# Fitting a nanobody to dihydroneopterin aldolase

The site on this *Nitrosomonas* dihydroneopterin aldolase mixes greasy side chains with charged ones. A binder has to cover the former, which favor burial, without stripping water from the latter and leaving them unpaired. All structures here are computed, and each outcome is a predicted shift in binding rather than a measurement.

Target sequence: MDIIFLEAFRIKTLIGIYPWEKKIPQTIELNLEIGLPSKHDYLTDQIEDTLDYAQIVERIRAMLAEQHFSLLETLTENIAQMILTEFQSPWVKVNAAKLDVLDGVRKLGITIERGKRGQPHFS

Starting nanobody: QVQLQESGGGLVQPGGSLRLSCAASGSTLRGNNAGWYRQAPGKQREPVAISLNQNYANYAEPVKGRFTISRDNAQNKVYLQMNSLKPEDTAVYYCWLPRLAEREDSWGQGTQVTVSS

Folding the sequences together gives this model.
Amino acid sequence: MDIIFLEAFRIKTLIGIYPWEKKIPQTIELNLEIGLPSKHDYLTDQIEDTLDYAQIVERIRAMLAEQHFSLLETLTENIAQMILTEFQSPWVKVNAAKLDVLDGVRKLGITIERGKRGQPHFS
Amino acid sequence: QVQLQESGGGLVQPGGSLRLSCAASGSTLRGNNAGWYRQAPGKQREPVAISLNQNYANYAEPVKGRFTISRDNAQNKVYLQMNSLKPEDTAVYYCWLPRLAEREDSWGQGTQVTVSS
């Protein structure tokens, strides 16, 4: 399975359970790995034959501008499900982290993996 | 136990500027988050700005672009530069350290800012 990746994607959003987190946006850092559909042909050099990662970025920006999450778990799940369903990706891995929010902890985050990563055999 | 003391409040005309200062003792600001809340008469306290560890500054929407939070870890102080002040900025401003592990939120006594013609 071929994978498109987005590394160190930083975006400001309201995130967290504390009262101040509902009012002051924080920067989160996203790292995404997105599986391509099983049928593709790079030799056509056509955008229709691959995922448009620019549209994925803009869809994430729109989601986080319109909806505010309390939990990183919920934020990452919504991103994963959006990619799987709206971009028809067979598999996605989403890492999301808050930066510098705890003393002595540079990043606090979650990684989730959803969908099927081209296994050679199903059990 | 941390102690927080604000200063720099006062009366200012609309469009004016003030710089609030907060001196911390009993705990170092290095490695800690620090910020500002405000409370207008008859309203709940609302967060204004937070300085996250290592110079990450974040602002509530009503003050973004007008207020700047900064810190001096060597002097153990945090500042709020308030520019283009509006009457709706009138409030008691509180220096604040967000809770960390078992330590509860810490608050200063507050400093009055009044924006009036």
């Amino acid at each position: 399975m071929d994978i498109i990746f987005l590394e160190a994607f930083r975006i400001k959003t309201l995130i967290g359970i504390y009262p101040w987190e509902k009012k002051i946006p924080q920067t989160i850092e996203l790292n995404l790995e997105i599986g391509l559909p099983s049928k593709h042909d790079y030799l056509t050099d056509q955008i229709e034959d691959t995922l448009d990662y620019a549209q994925i970025v803009e869809r994430i920006r729109a989601m986080l501008a319109e909806q505010h999450f309390s939990l990183l778990e919920t934020l990452t799940e919504n991103i994963a499900q959006m990619i799987l369903t709206e971009f028809q990706s067979p598999w996605v891995k989403v890492n999301a982290a808050k930066l510098d929010v705890l003393d002595g902890v540079r990043k606090l985050g979650i990684t989730i993996e959803r969908g099927k990563r081209g296994q050679p055999h199903f059990s | 136990q941390v102690q927080l003391q604000e200063s720099g409040g006062g009366l200012v005309q609309p469009g004016g500027s003030l710089r609030l200062s907060c001196a911390a003792s009993g705990s170092t600001l290095r490695g800690n988050n620090a910020g500002w809340y405000r409370q207008a008469p008859g309203k709940q306290r609302e967060p204004v700005a937070i300085s996250l560890n290592q110079n990450y500054a974040n602002y509530a929407e009503p003050v973004k672009g007008r207020f700047t939070i900064s810190r001096d870890n060597a002097q153990n102080k945090v500042y709020l530069q308030m520019n283009s002040l509006k009457p709706e900025d009138t409030a008691v401003y509180y220096c604040w350290l967000p809770r960390l592990a078992e330590r509860e939120d810490s608050w200063g006594q507050g400093t009055q800012v009044t924006v009036s013609s």

Numbering is sequential along each chain, not by an antibody scheme. Every swap is in the binder and is judged against the current lead, the best design so far.

At the start, binder Pro47 (framework), Ile50 (CDR2) and Trp96 (CDR3) gather around target Trp20, which sits in a helix. Binder Tyr56 (CDR2) rests on target Leu99.

## Polar residues across the CDRs

Round 1. What does N58F do in CDR2?

Prediction: Binding is expected to be far weaker. Binder Asn58 hydrogen-bonds to target Lys12, which a phenyl ring cannot do. The variant has no reliable pose, so that loss is only a possible cause.

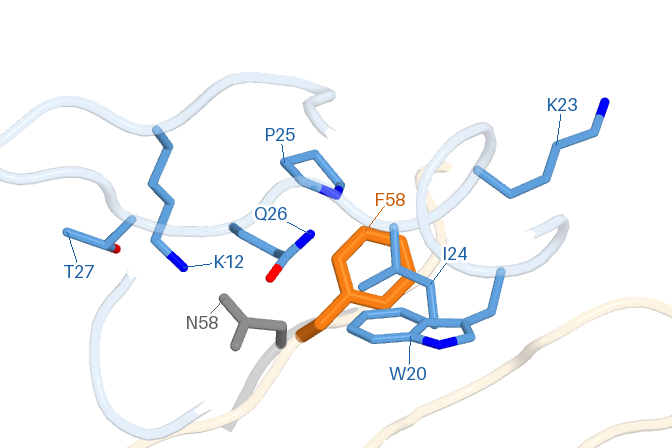
N58F overlaid on the earlier pose near target Lys12 and Gln26, with the old side chain gray, the new one orange and target residues blue. Throughout, dashed lines are the polar contacts of just the one model drawn; the text counts only contacts that most of the models share.

Round 2. How does G31S + N33D fare in CDR1?

Prediction: The pair ranks much lower. Binder Gly31 grazes target Asp103, and Asn33 hydrogen-bonds to the backbone of target Val101. The variant cannot be placed with confidence. A new negative charge near target Asp100 and Asp103 may be unwelcome, but the two swaps cannot be separated.

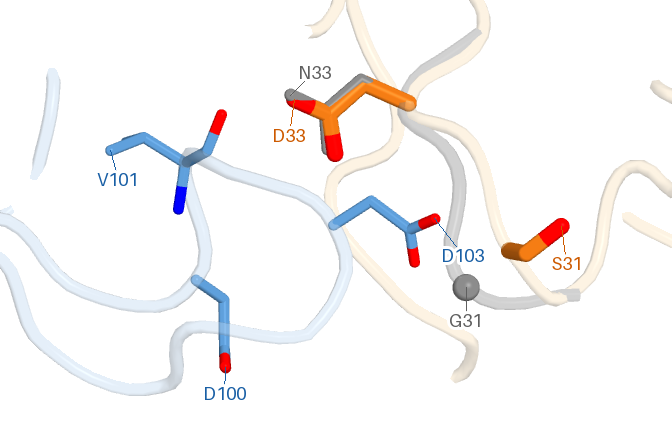
G31S + N33D overlaid on the earlier pose beside target Asp100, Val101 and Asp103.

Round 3. What about N53K + R99N, in CDR2 and CDR3?

Prediction: These swaps are expected to reduce affinity sharply. Binder Asn53 only brushes target Asp100, as binder Arg99 does target Tyr18. Lysine could in principle pair with the aspartate, but no dependable pose emerges, and such faint contacts do not explain the drop.

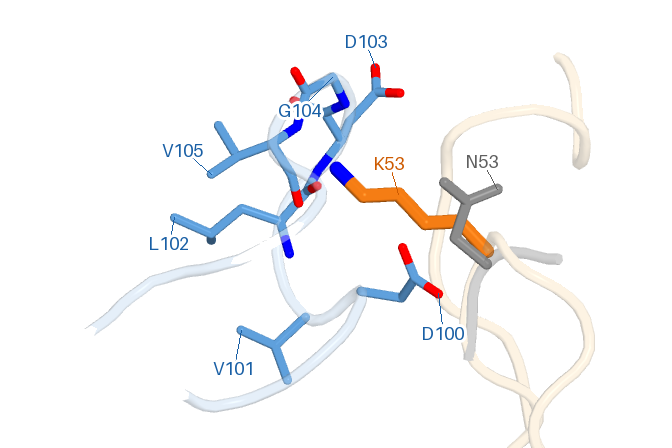
N53K overlaid on the earlier pose along the target loop from Asp100 to Val105.

## CDR2 and neighboring CDR1

Round 4. What follows from L52M + N53A in CDR2?

Prediction: The design ranks higher and becomes the current lead. Binder Leu52 only skims target Trp20 and Leu99 through Val101, whereas Met52 packs against Trp20 and Asp100. Ala53, like the asparagine it replaces, hardly meets the target. Binder Gln54 also gains a backbone hydrogen bond to target Asp100. Flexible methionine may fit the space better, though the credit belongs to the pair.

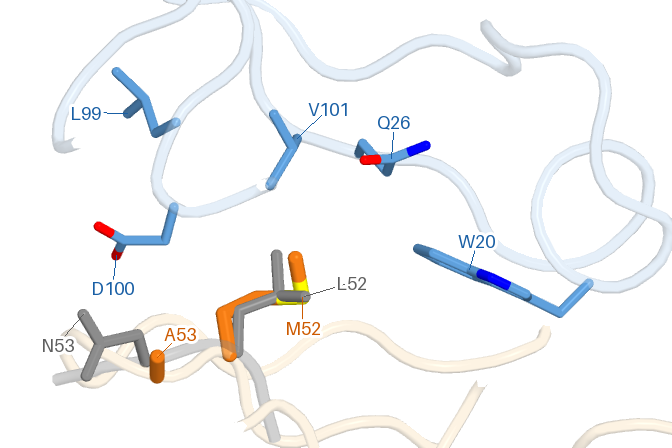
L52M + N53A with target Trp20, Leu99, Asp100 and Val101.

Round 5. How does N58F behave in this lead?

Prediction: It ranks far worse, and its pose is uncertain. Binder Asn58 now makes only glancing contact with target Lys12 and Ile24 through Thr27, so a lost hydrogen bond cannot be the whole story. The ring may suit this arrangement poorly.

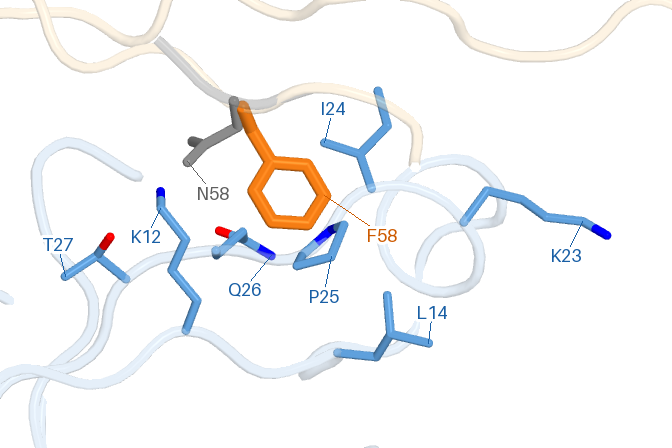
N58F overlaid on the earlier pose near target Lys12, Ile24 and Gln26.

Round 6. What happens with M52Y in CDR2?

Prediction: The swap is expected to hurt badly. Binder Met52 lies against target Trp20 and Asp100, while the tyrosine variant finds no convincing pose. A broad, rigid ring may not fit where a slender chain does.

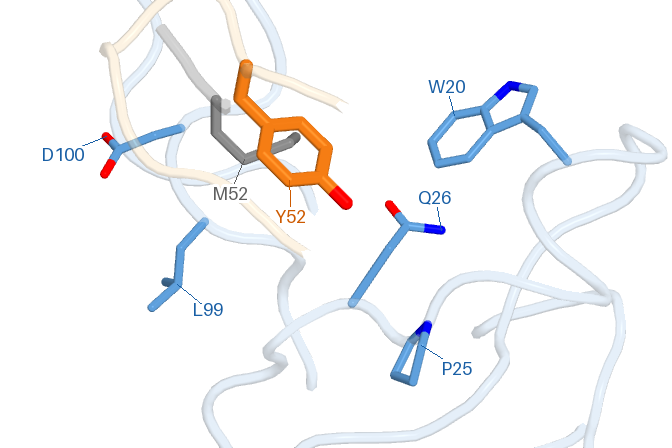
M52Y with target Trp20, Gln26 and Asp100.

Round 7. How does N33F fare in CDR1?

Prediction: Computed binding is much weaker. In this lead, binder Asn33 just reaches target Asp100 and Val101, and the variant's placement is unreliable. Crowding is possible, but the contacts do not establish it.

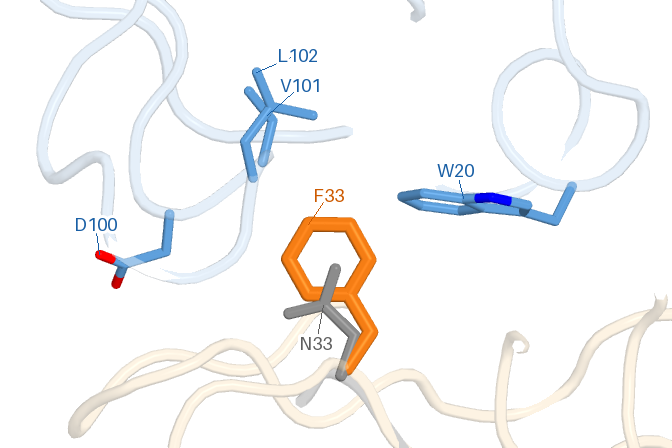
N33F overlaid on the earlier pose near target Trp20, Asp100 and Val101.

Round 8. What does Q54N do in CDR2?

Prediction: It ranks much lower, with no trustworthy pose. Binder Gln54 packs against target Asp100 and makes a backbone hydrogen bond to it. Asparagine keeps the amide and is just one carbon shorter, so the size of the drop is unexplained.

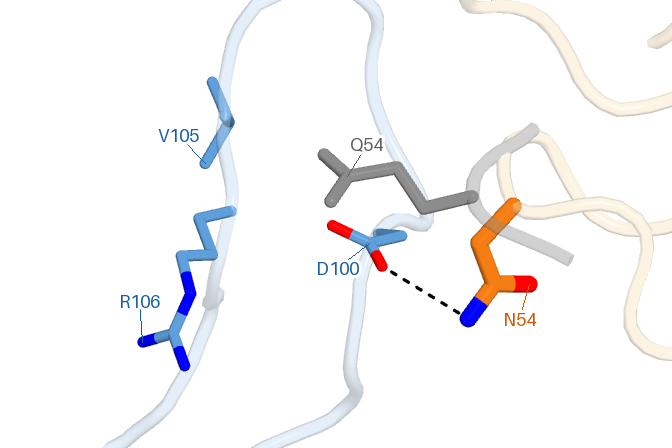
Q54N with target Asp100, Val105 and Arg106.

## CDR3 and CDR2 beside the target's Asp100 loop

Round 9. What is the effect of L100I in CDR3?

Prediction: A large loss of affinity is expected. Binder Leu100 only grazes target Leu102, and the variant has no settled pose. Isoleucine branches closer to the backbone and might disturb CDR3, but the contacts give no answer.

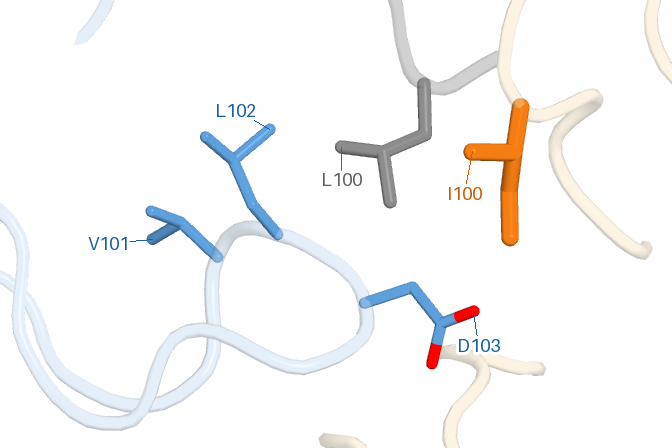
L100I overlaid on the earlier pose near target Val101, Leu102 and Asp103.

Round 10. What about Y56I + L100I, in CDR2 and CDR3?

Prediction: This pair ranks far worse. In the current lead, binder Tyr56 hydrogen-bonds to target Arg10 and covers target Leu99 and Asp100. The variant's pose is unresolved. Because L100I alone also ranks far worse, little can be concluded about Ile56.

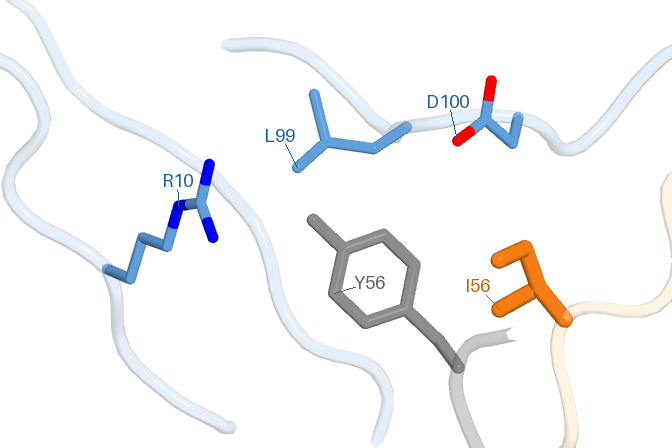
Y56I with target Arg10, Leu99 and Asp100.

Round 11. How does Q54E fare in CDR2?

Prediction: It is expected to reduce affinity. Binder Gln54's packing and backbone hydrogen bond with target Asp100 dwindle to a light touch with Glu54. Binder Tyr56 also loses its packing against target Leu99 and Asp100. Repulsion between the two carboxylates is a plausible cause.

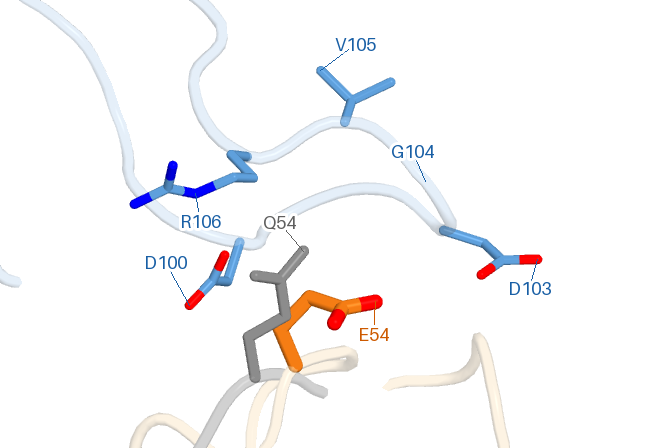
Q54E with target Asp100, Asp103 and Arg106.

Round 12. What comes of Y56A + P98L, in CDR2 and CDR3?

Prediction: The pair is expected to enhance affinity and is carried forward. Binder Ala56 gives up tyrosine's contacts with target Arg10 and Leu99, but still packs against target Asp100 and now hydrogen-bonds to it, backbone to backbone. Binder Leu98 packs against target Tyr18, where Pro98 only brushed target Trp20.

CDR2 rearranges too. Binder Met52 trades target Asp100 for Val101, and Ala53 meets target Leu102. Binder Gln54 loses its backbone bond to target Asp100 but packs against Asp103. Alanine may let the backbones approach while leucine adds greasy contact, though neither swap is tested alone.

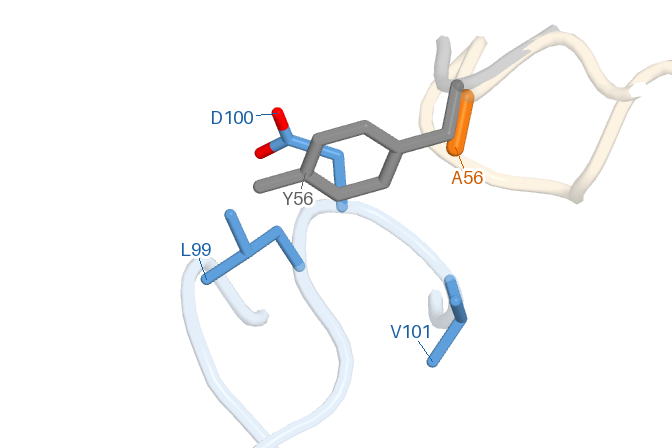
Y56A with target Leu99, Asp100 and Val101, the old binder overlaid on the new pose.

## Around target Trp20 and Gln26

Round 13. How does A34V + M52Y do, in CDR1 and CDR2?

Prediction: It ranks much lower and cannot be positioned reliably. Binder Ala34 has no steady target contact, while Met52 packs against target Trp20 and Val101. Tyrosine is the likelier culprit given round 6, but valine may contribute.

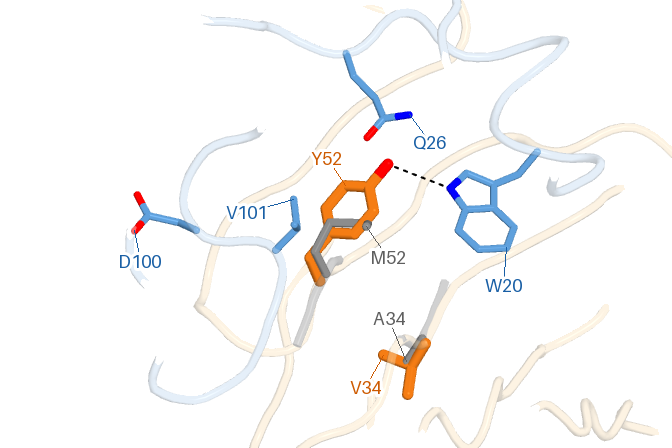
A34V + M52Y with target Trp20, Gln26 and Val101.

Round 14. What does N58F do with Ala56 and Leu98 in place?

Prediction: Binding is expected to stay about the same, and the current lead is kept. Binder Phe58 retains Asn58's packing against target Trp20 and Gln26 and adds Val101. Binder Gln54 gains packing against target Val101 and Leu102, and Asn55 gains a backbone-to-backbone bond with target Asp100. However, binder Ala53 leaves target Asp103, and Gln54 loses its hydrogen bond to the backbone of target Gly104. Gains and losses may cancel. Tolerance of this ring seems to depend on its surroundings.

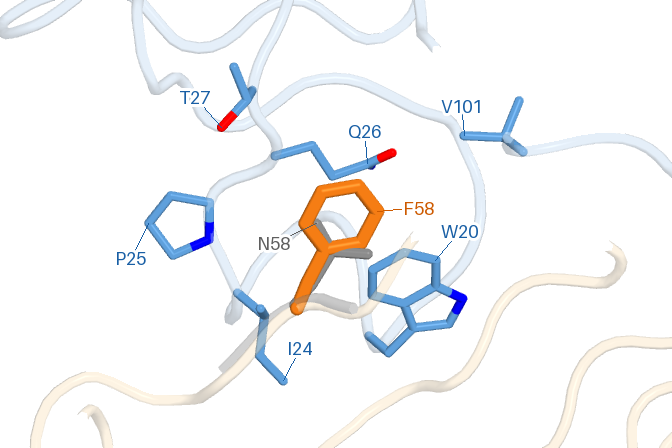
N58F with target Trp20, Gln26 and Val101.

Round 15. And M52Y alone in this lead?

Prediction: Modelled binding is far weaker. Binder Tyr52 keeps methionine's packing against target Trp20 and Val101, adds Gln26, and hydrogen-bonds to Trp20 and Gln26. Binder Leu98 gains contact with target Trp20, while Asn58 loses it. These contacts do not explain the drop, and they show that a busier interface need not rank better.

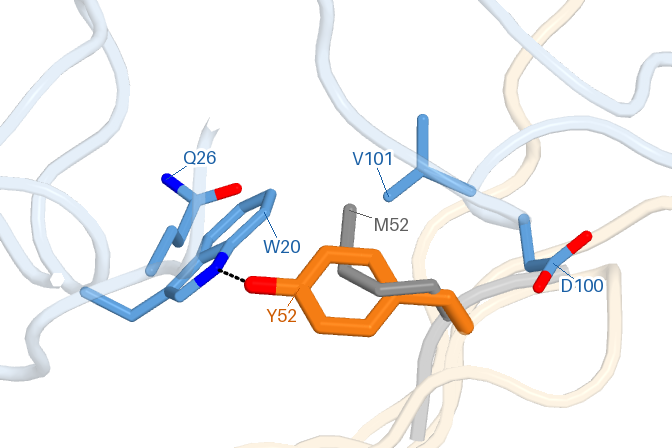
M52Y with target Trp20, Gln26, Asp100 and Val101.

Round 16. What happens with N55H + N58F in CDR2?

Prediction: The pair is expected to hurt greatly, and no clear pose emerges. In the current lead, binder Asn55 skims target Asp100, and Asn58 packs against target Trp20 and Gln26. N58F alone is neutral here, which points to histidine or to the combination.

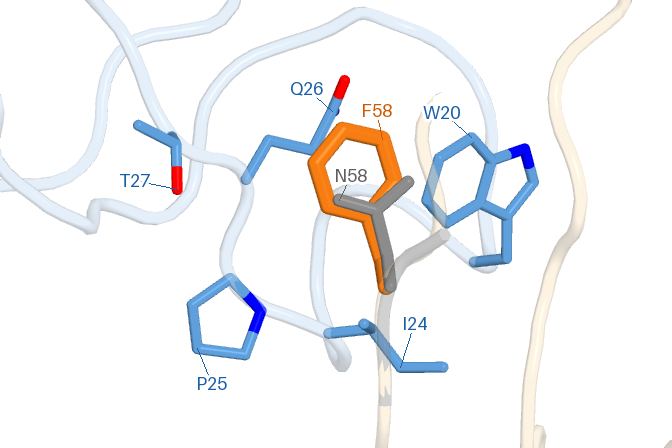
N58F overlaid on the earlier pose near target Trp20, Ile24 and Gln26.

## CDR2 positions 54 and 55

Round 17. What is the effect of Q54G?

Prediction: It ranks better and becomes the current lead. Binder Gln54 packs against target Asp100 and Asp103 and hydrogen-bonds to the backbone of Gly104. Gly54 instead makes a backbone-to-backbone bond with target Val101. Binder Ala53 loses its packing against target Asp103, and Asn58 against target Trp20. Glycine may permit a backbone shape that pairs better with this loop.

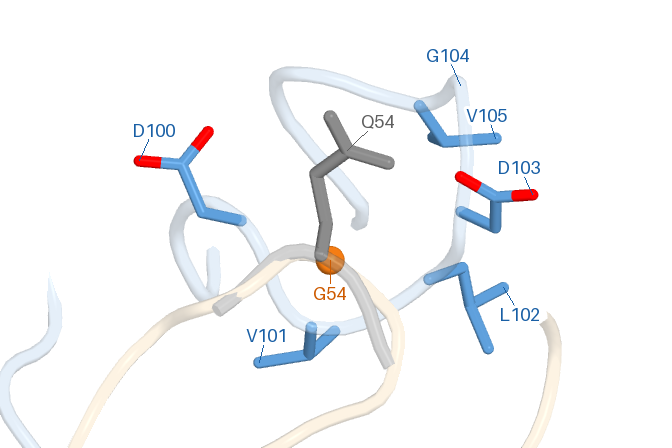
Q54G along the target loop from Asp100 to Val105.

Round 18. What does N55G do?

Prediction: The ranking is essentially unchanged, so Asn55 stays. Binder Asn55 and Gly55 both hydrogen-bond to target Asp100 backbone to backbone, which suggests that the side chain adds little.

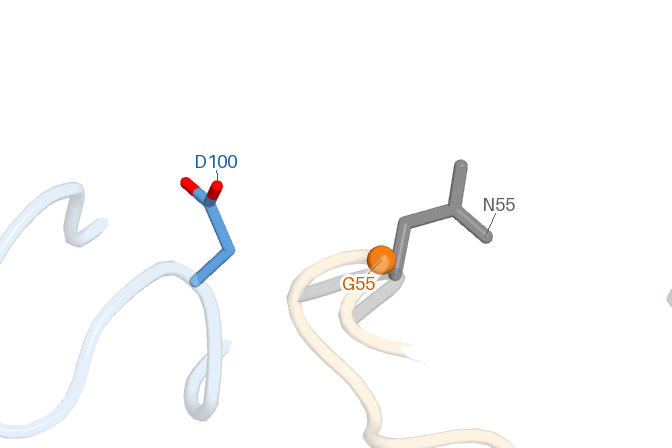
N55G with target Asp100.

## The whole interface

The best design overall comes from round 17 and carries L52M + N53A + Q54G + Y56A + P98L. It ranks far higher than the start, although its predicted interface is only moderately confident.

Final nanobody: QVQLQESGGGLVQPGGSLRLSCAASGSTLRGNNAGWYRQAPGKQREPVAISMAGNAANYAEPVKGRFTISRDNAQNKVYLQMNSLKPEDTAVYYCWLLRLAEREDSWGQGTQVTVSS

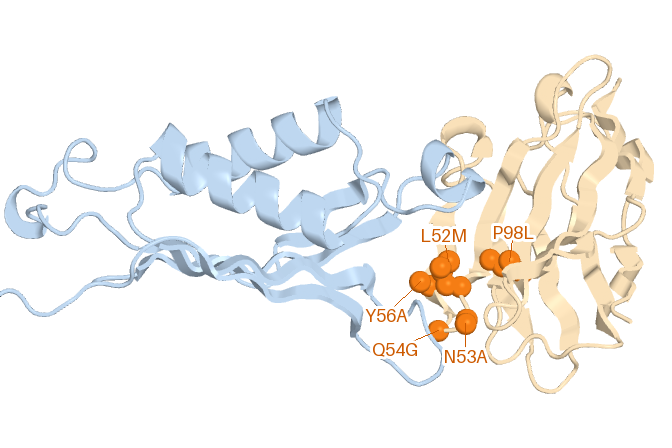
The final complex, with the target pale blue, the binder pale orange and side chains that differ from the start as orange spheres.

The predictions favor a binder that covers the target's greasy patch. Binder Pro47, Ile50, Met52 and Trp96 pack against target Trp20, with Pro47 also reaching Lys23 and Ile24, and Met52 reaching Val101. Binder Leu98 covers target Tyr18, Ala60 meets target Ile24, and Asn58 rests on target Gln26. Position 52 appears to suit a flexible, nonpolar chain.

At target Asp100 and Val101, the predictions favor backbone pairing through binder positions 54 to 56: glycine at 54, asparagine or glycine at 55, and alanine at 56. Ala53, Ala56, Met52 and Leu98 are each supported only as part of a pair.

They disfavor binder tyrosine at 52, phenylalanine at 33, isoleucine at 100, and glutamate or asparagine at 54, though the last two are tried only in an earlier lead. Phenylalanine at 58 is neutral at best. Binder Lys64 remains close to target Lys12, an untested pairing of like charges that may be worth avoiding.